# Shaping a minibinder for an MmcQ-like protein

The target is the MmcQ-like protein of Tannerella serpentiformis.

Target sequence: MNIEEVRDYCLKLKNAEESFPFGEDTLVFKVEGKMFLAMSLNDEDPHVAVKCDPDEALLLRDRYKAVVPAHHFNKKHWNDIYLNRDMNDHDIRRWILHSYESVILQLPAAIRRKYEYV

Starting binder sequence: MNEKVMTKEEVKAAYSGDLKLQQEALERVLRRAEKSPDNEEIETAFDAYLAWEDYAFNPKSEKIYEAFMEALAKLVEVHKDDLQ

A model of the two together, with the target as the first chain:
Amino acid sequence: MNIEEVRDYCLKLKNAEESFPFGEDTLVFKVEGKMFLAMSLNDEDPHVAVKCDPDEALLLRDRYKAVVPAHHFNKKHWNDIYLNRDMNDHDIRRWILHSYESVILQLPAAIRRKYEYV
Amino acid sequence: MNEKVMTKEEVKAAYSGDLKLQQEALERVLRRAEKSPDNEEIETAFDAYLAWEDYAFNPKSEKIYEAFMEALAKLVEVHKDDLQ
């Protein structure tokens, strides 16, 4: 999977917005103003920082060489996932979706209802 | 060249209680911190920004406010020599 495919997937998520809040080299995706994905556009070994349930984050790091504690984010809640190691594209998309959903679950109930069945 | 990551004006804005001023200040700090060779400067800037996001959506939560204040204090401490 490459950074363009990651960008295309994130743009299909409801109300996901891309931006460069920290400079032109770091692409950030937010939903309702909260970050769920960050990636450097200039890294030779492309990877994404995503939010993850703390227990799942530890299991993924044990299972995959592609998954390490996030280098620049809170290591309890954030993983770096390398796009070109031992995790396939389907599972990379699943853990991106997990990050997006995790962020939505922390929103106030009034906002969160946009993303749930009533 | 010694570029300051965090200025006194940005400290005042981060503590102001104005969400837009806080956001703008923390984004500028993070933009500068990303270029630092010191990972602690990068980590404390990201931690403060993410804690601010939680606070912005739950401003009445005492626990979230305290977490934001703690993260902000660590960010300021890392740069205190530049802030005098």

All structures and effects on binding described here are a prediction model's plausible estimates, and none has been measured.

## The later turns of helix 3

Consider the binder replacements D47Y and F57I. Relative to the starting sequence, predicted affinity is lowered. Binder Asp47 only grazes target Phe73 and Asn74, while binder Phe57 rests against target Glu32, Lys34, Leu107, Pro108 and Ile111. The new design cannot be placed reliably on the target, and either replacement could be responsible. The start remains the parent sequence, the best so far, on which the next design is built.

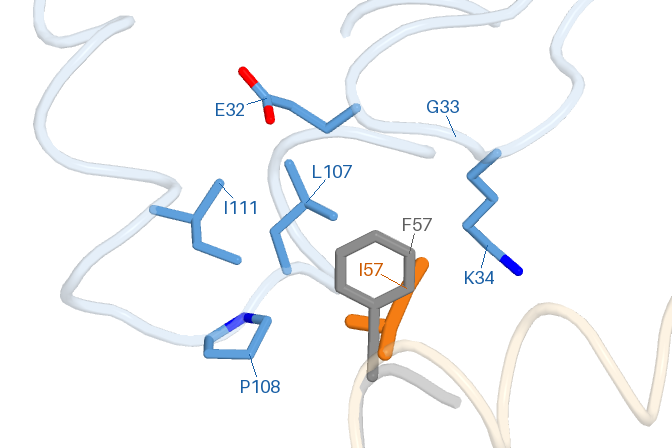
F57I among target Glu32, Lys34, Leu107, Pro108 and Ile111, with the old side chain gray, the new one orange and target residues blue. Here and below, any dashes link polar atoms that lie close in one sampled model; the text counts only contacts that most of the models share.

## Helix 2 and the surface around target Phe22

Given E34L, binding is predicted to rise. Binder Glu34 hydrogen-bonds to target Thr26, whereas leucine lies against target Phe22, a ring that binder Glu27 now touches too. Covering this aromatic surface is probably worth more than the lost hydrogen bond. E34L enters the parent sequence.

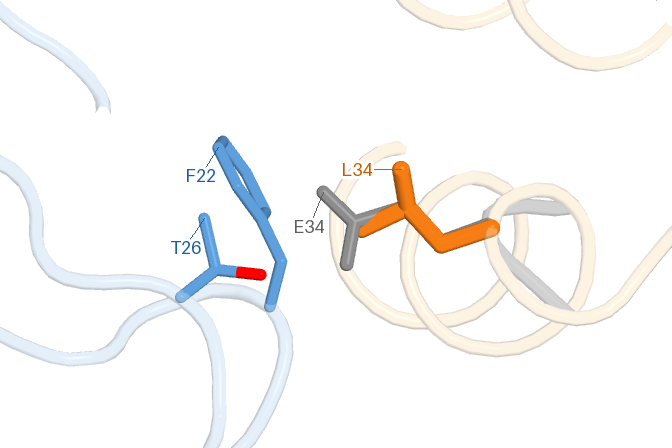
E34L beside target Phe22 and Thr26.

In the L30Y design, modelled recognition of the target is far poorer. Binder Leu30 sits against target Phe22, and with tyrosine no dependable binding arrangement emerges. The larger, more rigid side chain may not fit here.

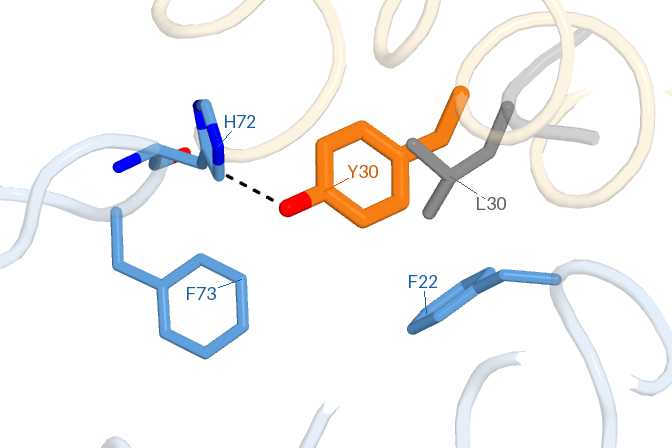
L30Y with target Phe22, His72 and Phe73.

E27Y gives roughly the same predicted affinity as the parent sequence. Both side chains lie against target Pro21 and Phe22. Tyrosine adds a hydrogen bond to target Lys30, but binder Tyr49 loses contact with target Met35, so the changes may offset each other. Glu27 stays.

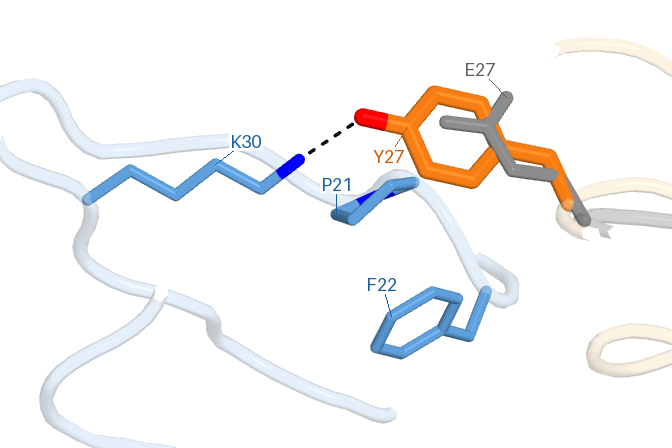
E27Y near target Pro21, Phe22 and Lys30.

Computed binding strength for E27I with Y49F is lower than for the parent sequence. The pair removes an acidic group near target Pro21 and Phe22, along with the hydroxyl through which binder Tyr49 bonds to target Lys30. That lysine may be left short of polar partners, but the modelled complex is too uncertain to tell. Neither replacement is kept.

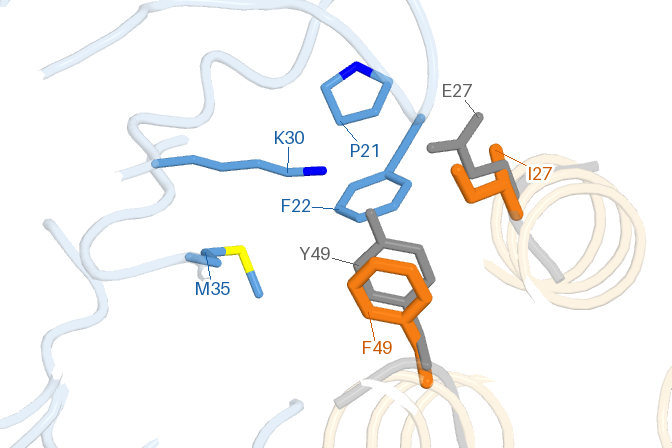
Y49F and E27I with target Pro21, Phe22, Lys30 and Met35.

All told, the L34A design is expected to bind more weakly. Alanine hardly reaches target Phe22, and binder Glu27 also loses touch with that ring. A nonpolar side chain apparently needs some length to be useful here.

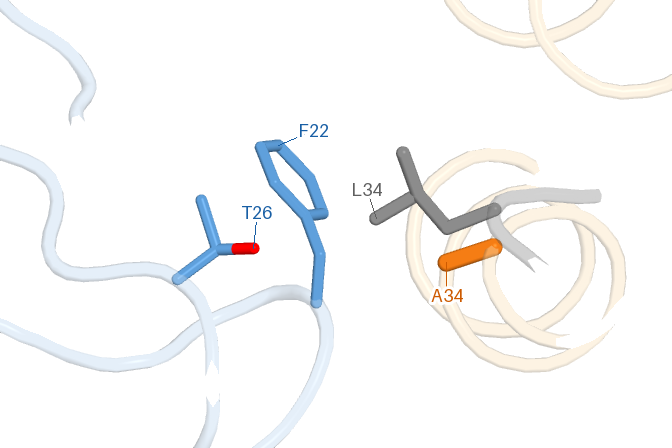
L34A beside target Phe22 and Thr26.

Now consider L34H. Compared with the parent sequence, predicted affinity is lowered. Histidine merely brushes target Phe22 and His72. It is larger than alanine, but its polar ring seems a poor substitute for leucine's hydrocarbon against Phe22. The binder keeps Leu34.

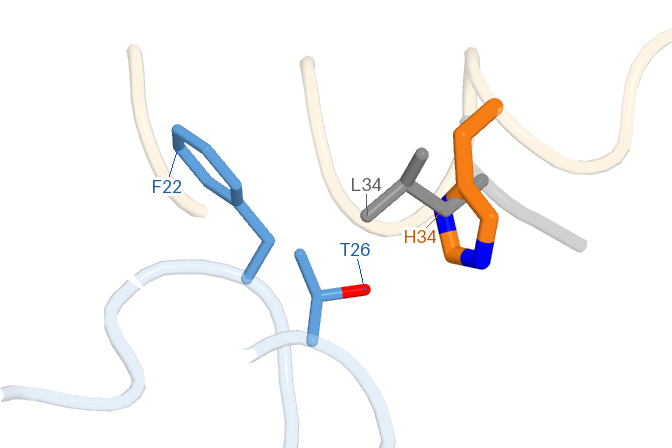
L34H beside target Phe22 and Thr26.

## The central face, from target Phe22 to Met35

With F46R, modelled binding drops sharply. Binder Phe46, on helix 3, nestles among the rings of target Phe22, His72 and Phe73. The arginine design has no convincing placement, probably because it brings a charge into an aromatic cluster while removing the ring that fitted there.

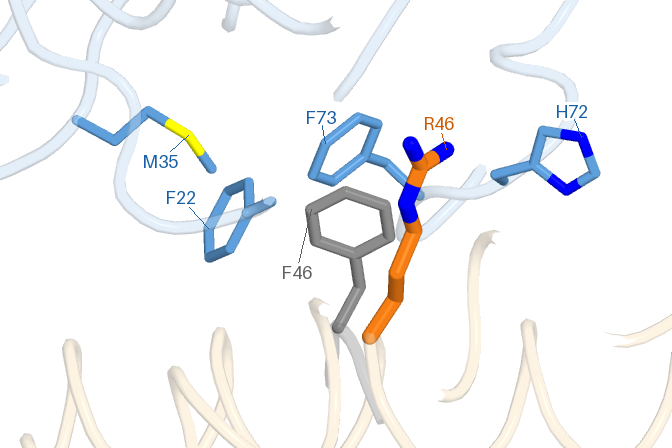
F46R among target Phe22, Met35, His72 and Phe73.

In the E53D design, predicted recognition is much poorer. Binder Glu53 forms a salt bridge with target Lys30, lies along target Lys34 and hydrogen-bonds to the backbone of target Met35. Aspartate keeps the charge, yet yields no trustworthy complex. Being one methylene shorter, it likely cannot reach the same partners.

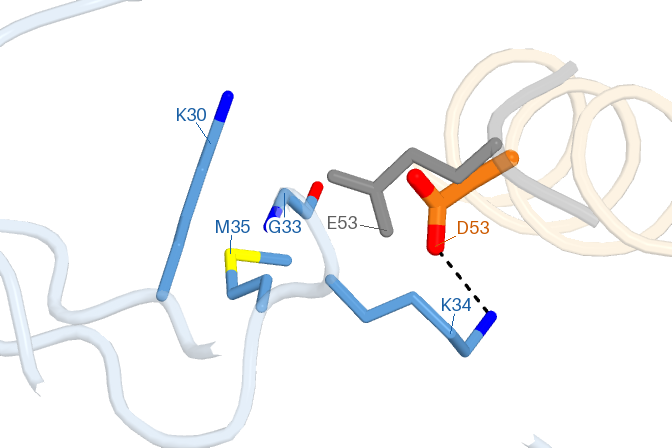
E53D with target Lys30, Gly33, Lys34 and Met35.

L30V brings a gain in predicted affinity. Valine touches target Phe22 as leucine does, while binder Leu34 eases off that ring and binder Tyr49 parts from target Met35. These losses do not explain the gain, although a preference for compact side chains would also fit the L30Y result. Val30 joins Leu34 in the parent sequence.

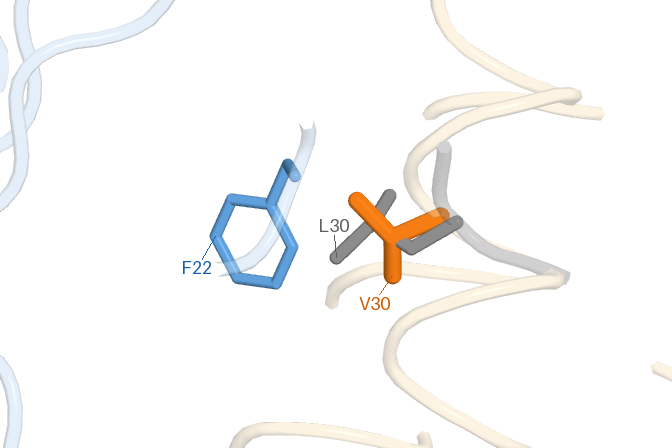
L30V against target Phe22.

Predicted binding strength for Y49F alone seems level with the parent sequence. Phenylalanine gives up the hydrogen bond to target Lys30, keeps target Phe22 and picks up target Met35, while binder Phe57 loses contact with target Glu32. The hydroxyl thus looks dispensable. This points to E27I, or the combination, in the earlier paired loss, though the parent sequence has since changed. Tyr49 is retained.

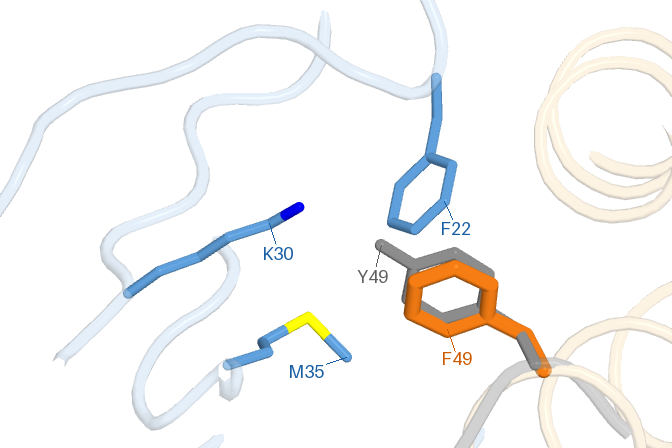
Y49F with target Phe22, Lys30 and Met35.

## The edge at target Lys34 and Pro108

Overall, the F57L design is predicted to bind far more strongly. Leucine keeps the contacts with target Lys34 and Pro108 and gives up those with Glu32, Leu107 and Ile111. Elsewhere, binder Tyr49 settles against target Lys30 and Met35, binder Glu53 gains a salt bridge to that lysine, and binder Arg31 leaves target Gly23.

The smaller side chain may let helix 3 seat better as a whole. The earlier isoleucine is also smaller, but it branches differently and comes with D47Y, so it is no clean test of size. F57L is carried forward.

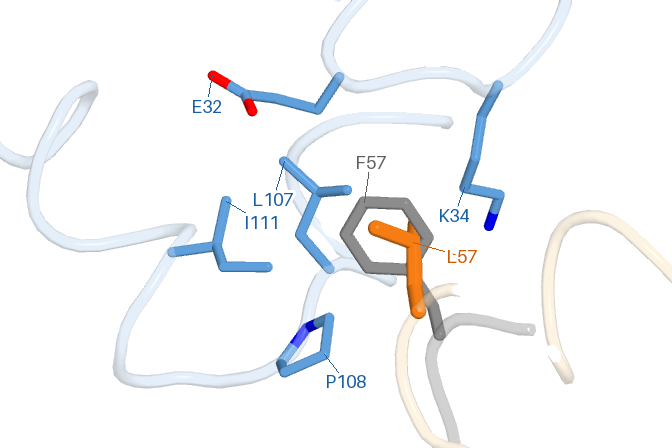
F57L among target Glu32, Lys34, Leu107, Pro108 and Ile111.

## Around the target's His72 loop

Consider V30L together with L34W. Relative to the parent sequence, predicted affinity is greatly lowered. Binder position 30 still meets target Phe22. Where binder Leu34 only skims the surface, tryptophan presses on target Thr26 and His72, with hydrogen bonds to target Thr26 and Ser40 and a backbone hydrogen bond to His72.

Helix 3 changes partners too. Binder Ile42 gains target His71, and binder Glu43 trades target His72 for Phe73. Binder Asn39 loses its bond to the target His71 backbone, and binder Leu50 loses target Met35. The bulky indole may disturb the fit, but the design also undoes the favorable L30V, so the causes cannot be separated. The pair is dropped.

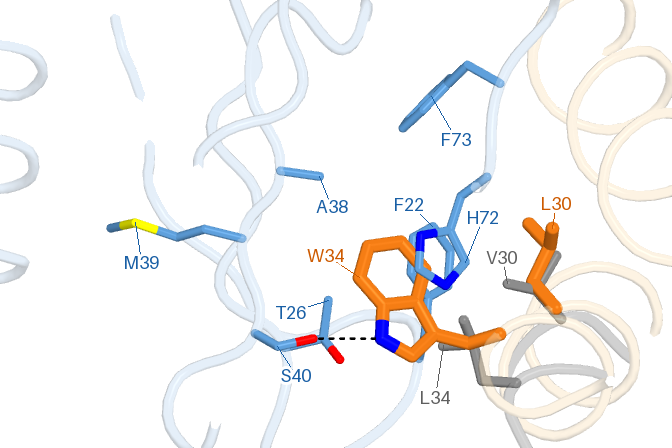
L34W and V30L with target Phe22, Thr26, Ser40, His72 and Phe73.

Given M1G and E43V, computed binding rises. Binder position 1 has no lasting contact with the target in either form. At position 43, valine stays against target His72 but gives up glutamate's salt bridge to target Lys75. A small nonpolar group may suit the histidine ring, and exposed salt bridges often contribute little. Location makes E43V the likelier cause, but neither replacement is tested alone. Both enter the parent sequence.

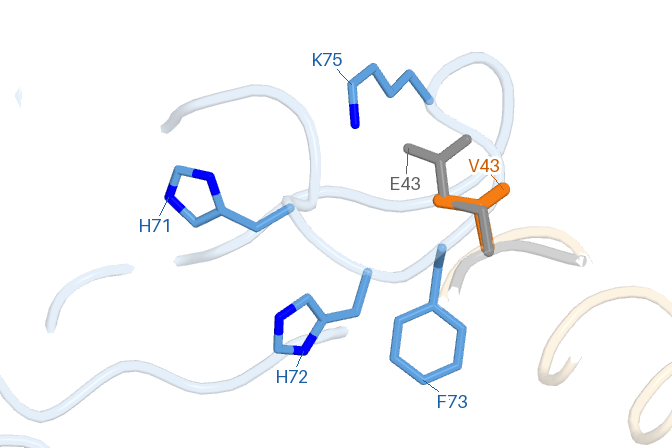
E43V near target His71, His72, Phe73 and Lys75.

## The middle of helix 3

In the Y49V design, predicted recognition is essentially intact. Valine keeps target Phe22 but loses tyrosine's contacts with target Lys30 and Met35. Binder neighbors appear to compensate: Glu27 takes over the Lys30 salt bridge from Glu53, which now leans on Met35. The parent sequence keeps Tyr49.

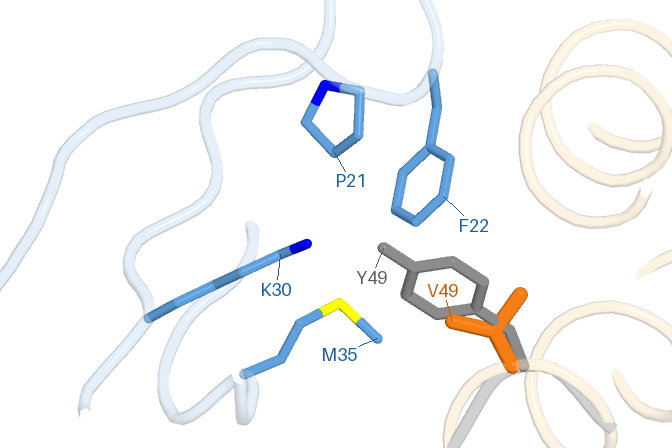
Y49V with target Pro21, Phe22, Lys30 and Met35.

F46L leaves predicted affinity about even. Leucine touches target Phe22, His72 and Phe73 just as phenylalanine does, and binder Leu34 regains contact with Phe22. Set beside F46R, this suggests that the site needs hydrophobic bulk, which need not be aromatic. The replacement is not adopted.

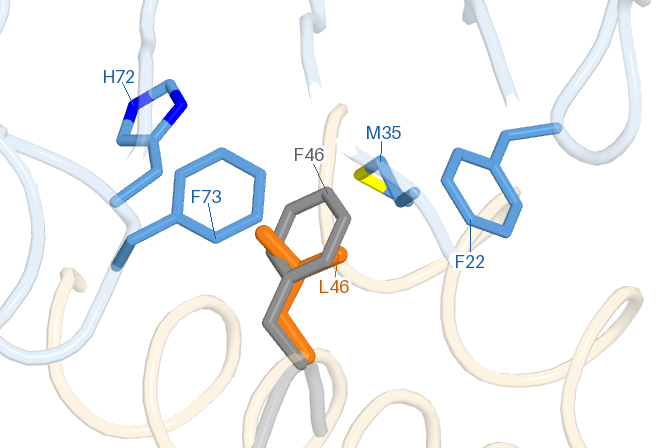
F46L among target Phe22, Met35, His72 and Phe73.

Modelled binding strength for D47S seems on a par with the parent sequence. Binder Asp47 makes only glancing contact with target Asn74, and serine has no persistent partner, so there is probably little to lose. Asp47 remains.

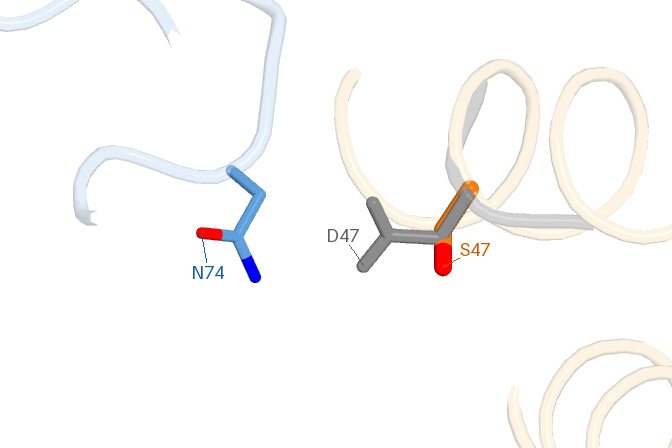
D47S near target Asn74.

## The whole interface

The best design carries M1G, L30V, E34L, E43V and F57L. It is predicted to bind far better than the start, and its interface is modelled with confidence.

Final binder sequence: GNEKVMTKEEVKAAYSGDLKLQQEALERVVRRALKSPDNEEIVTAFDAYLAWEDYALNPKSEKIYEAFMEALAKLVEVHKDDLQ

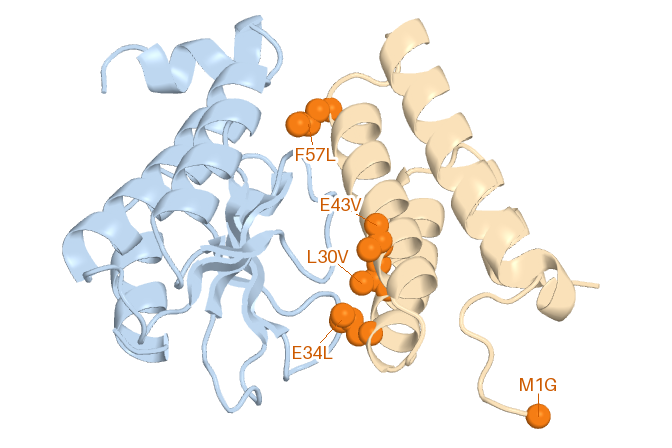
The final complex, with the target pale blue, the binder pale orange and side chains that differ from the start as orange spheres.

The predictions favor a binder that covers the target's aromatic residues with well-fitted, largely nonpolar surfaces. Binder Glu27, Val30, Arg31, Phe46 and Tyr49 surround target Phe22. Binder Ile42, Val43 and Phe46 cover target His72, and binder Leu50 meets target Met35, Phe73 and Trp78. Valine is preferred at position 30, phenylalanine or leucine at 46, and leucine at 57, against target Lys34 and Pro108. Leucine is also the best residue tried at binder position 34, although its final contact is light.

Among polar contacts, the predictions favor the full reach of glutamate at position 53, which engages target Lys30 and the Met35 backbone. Binder Asp54 pairs with target Lys34 and binder Asn39 bonds to the target His71 backbone, though neither position is varied. Binder positions 27, 47 and 49 tolerate the single replacements tried.

The models argue against a large ring at binder position 30, alanine or histidine at 34, arginine at 46 and a shortened acid at 53. They also disfavor the pairs D47Y with F57I, E27I with Y49F, and V30L with L34W.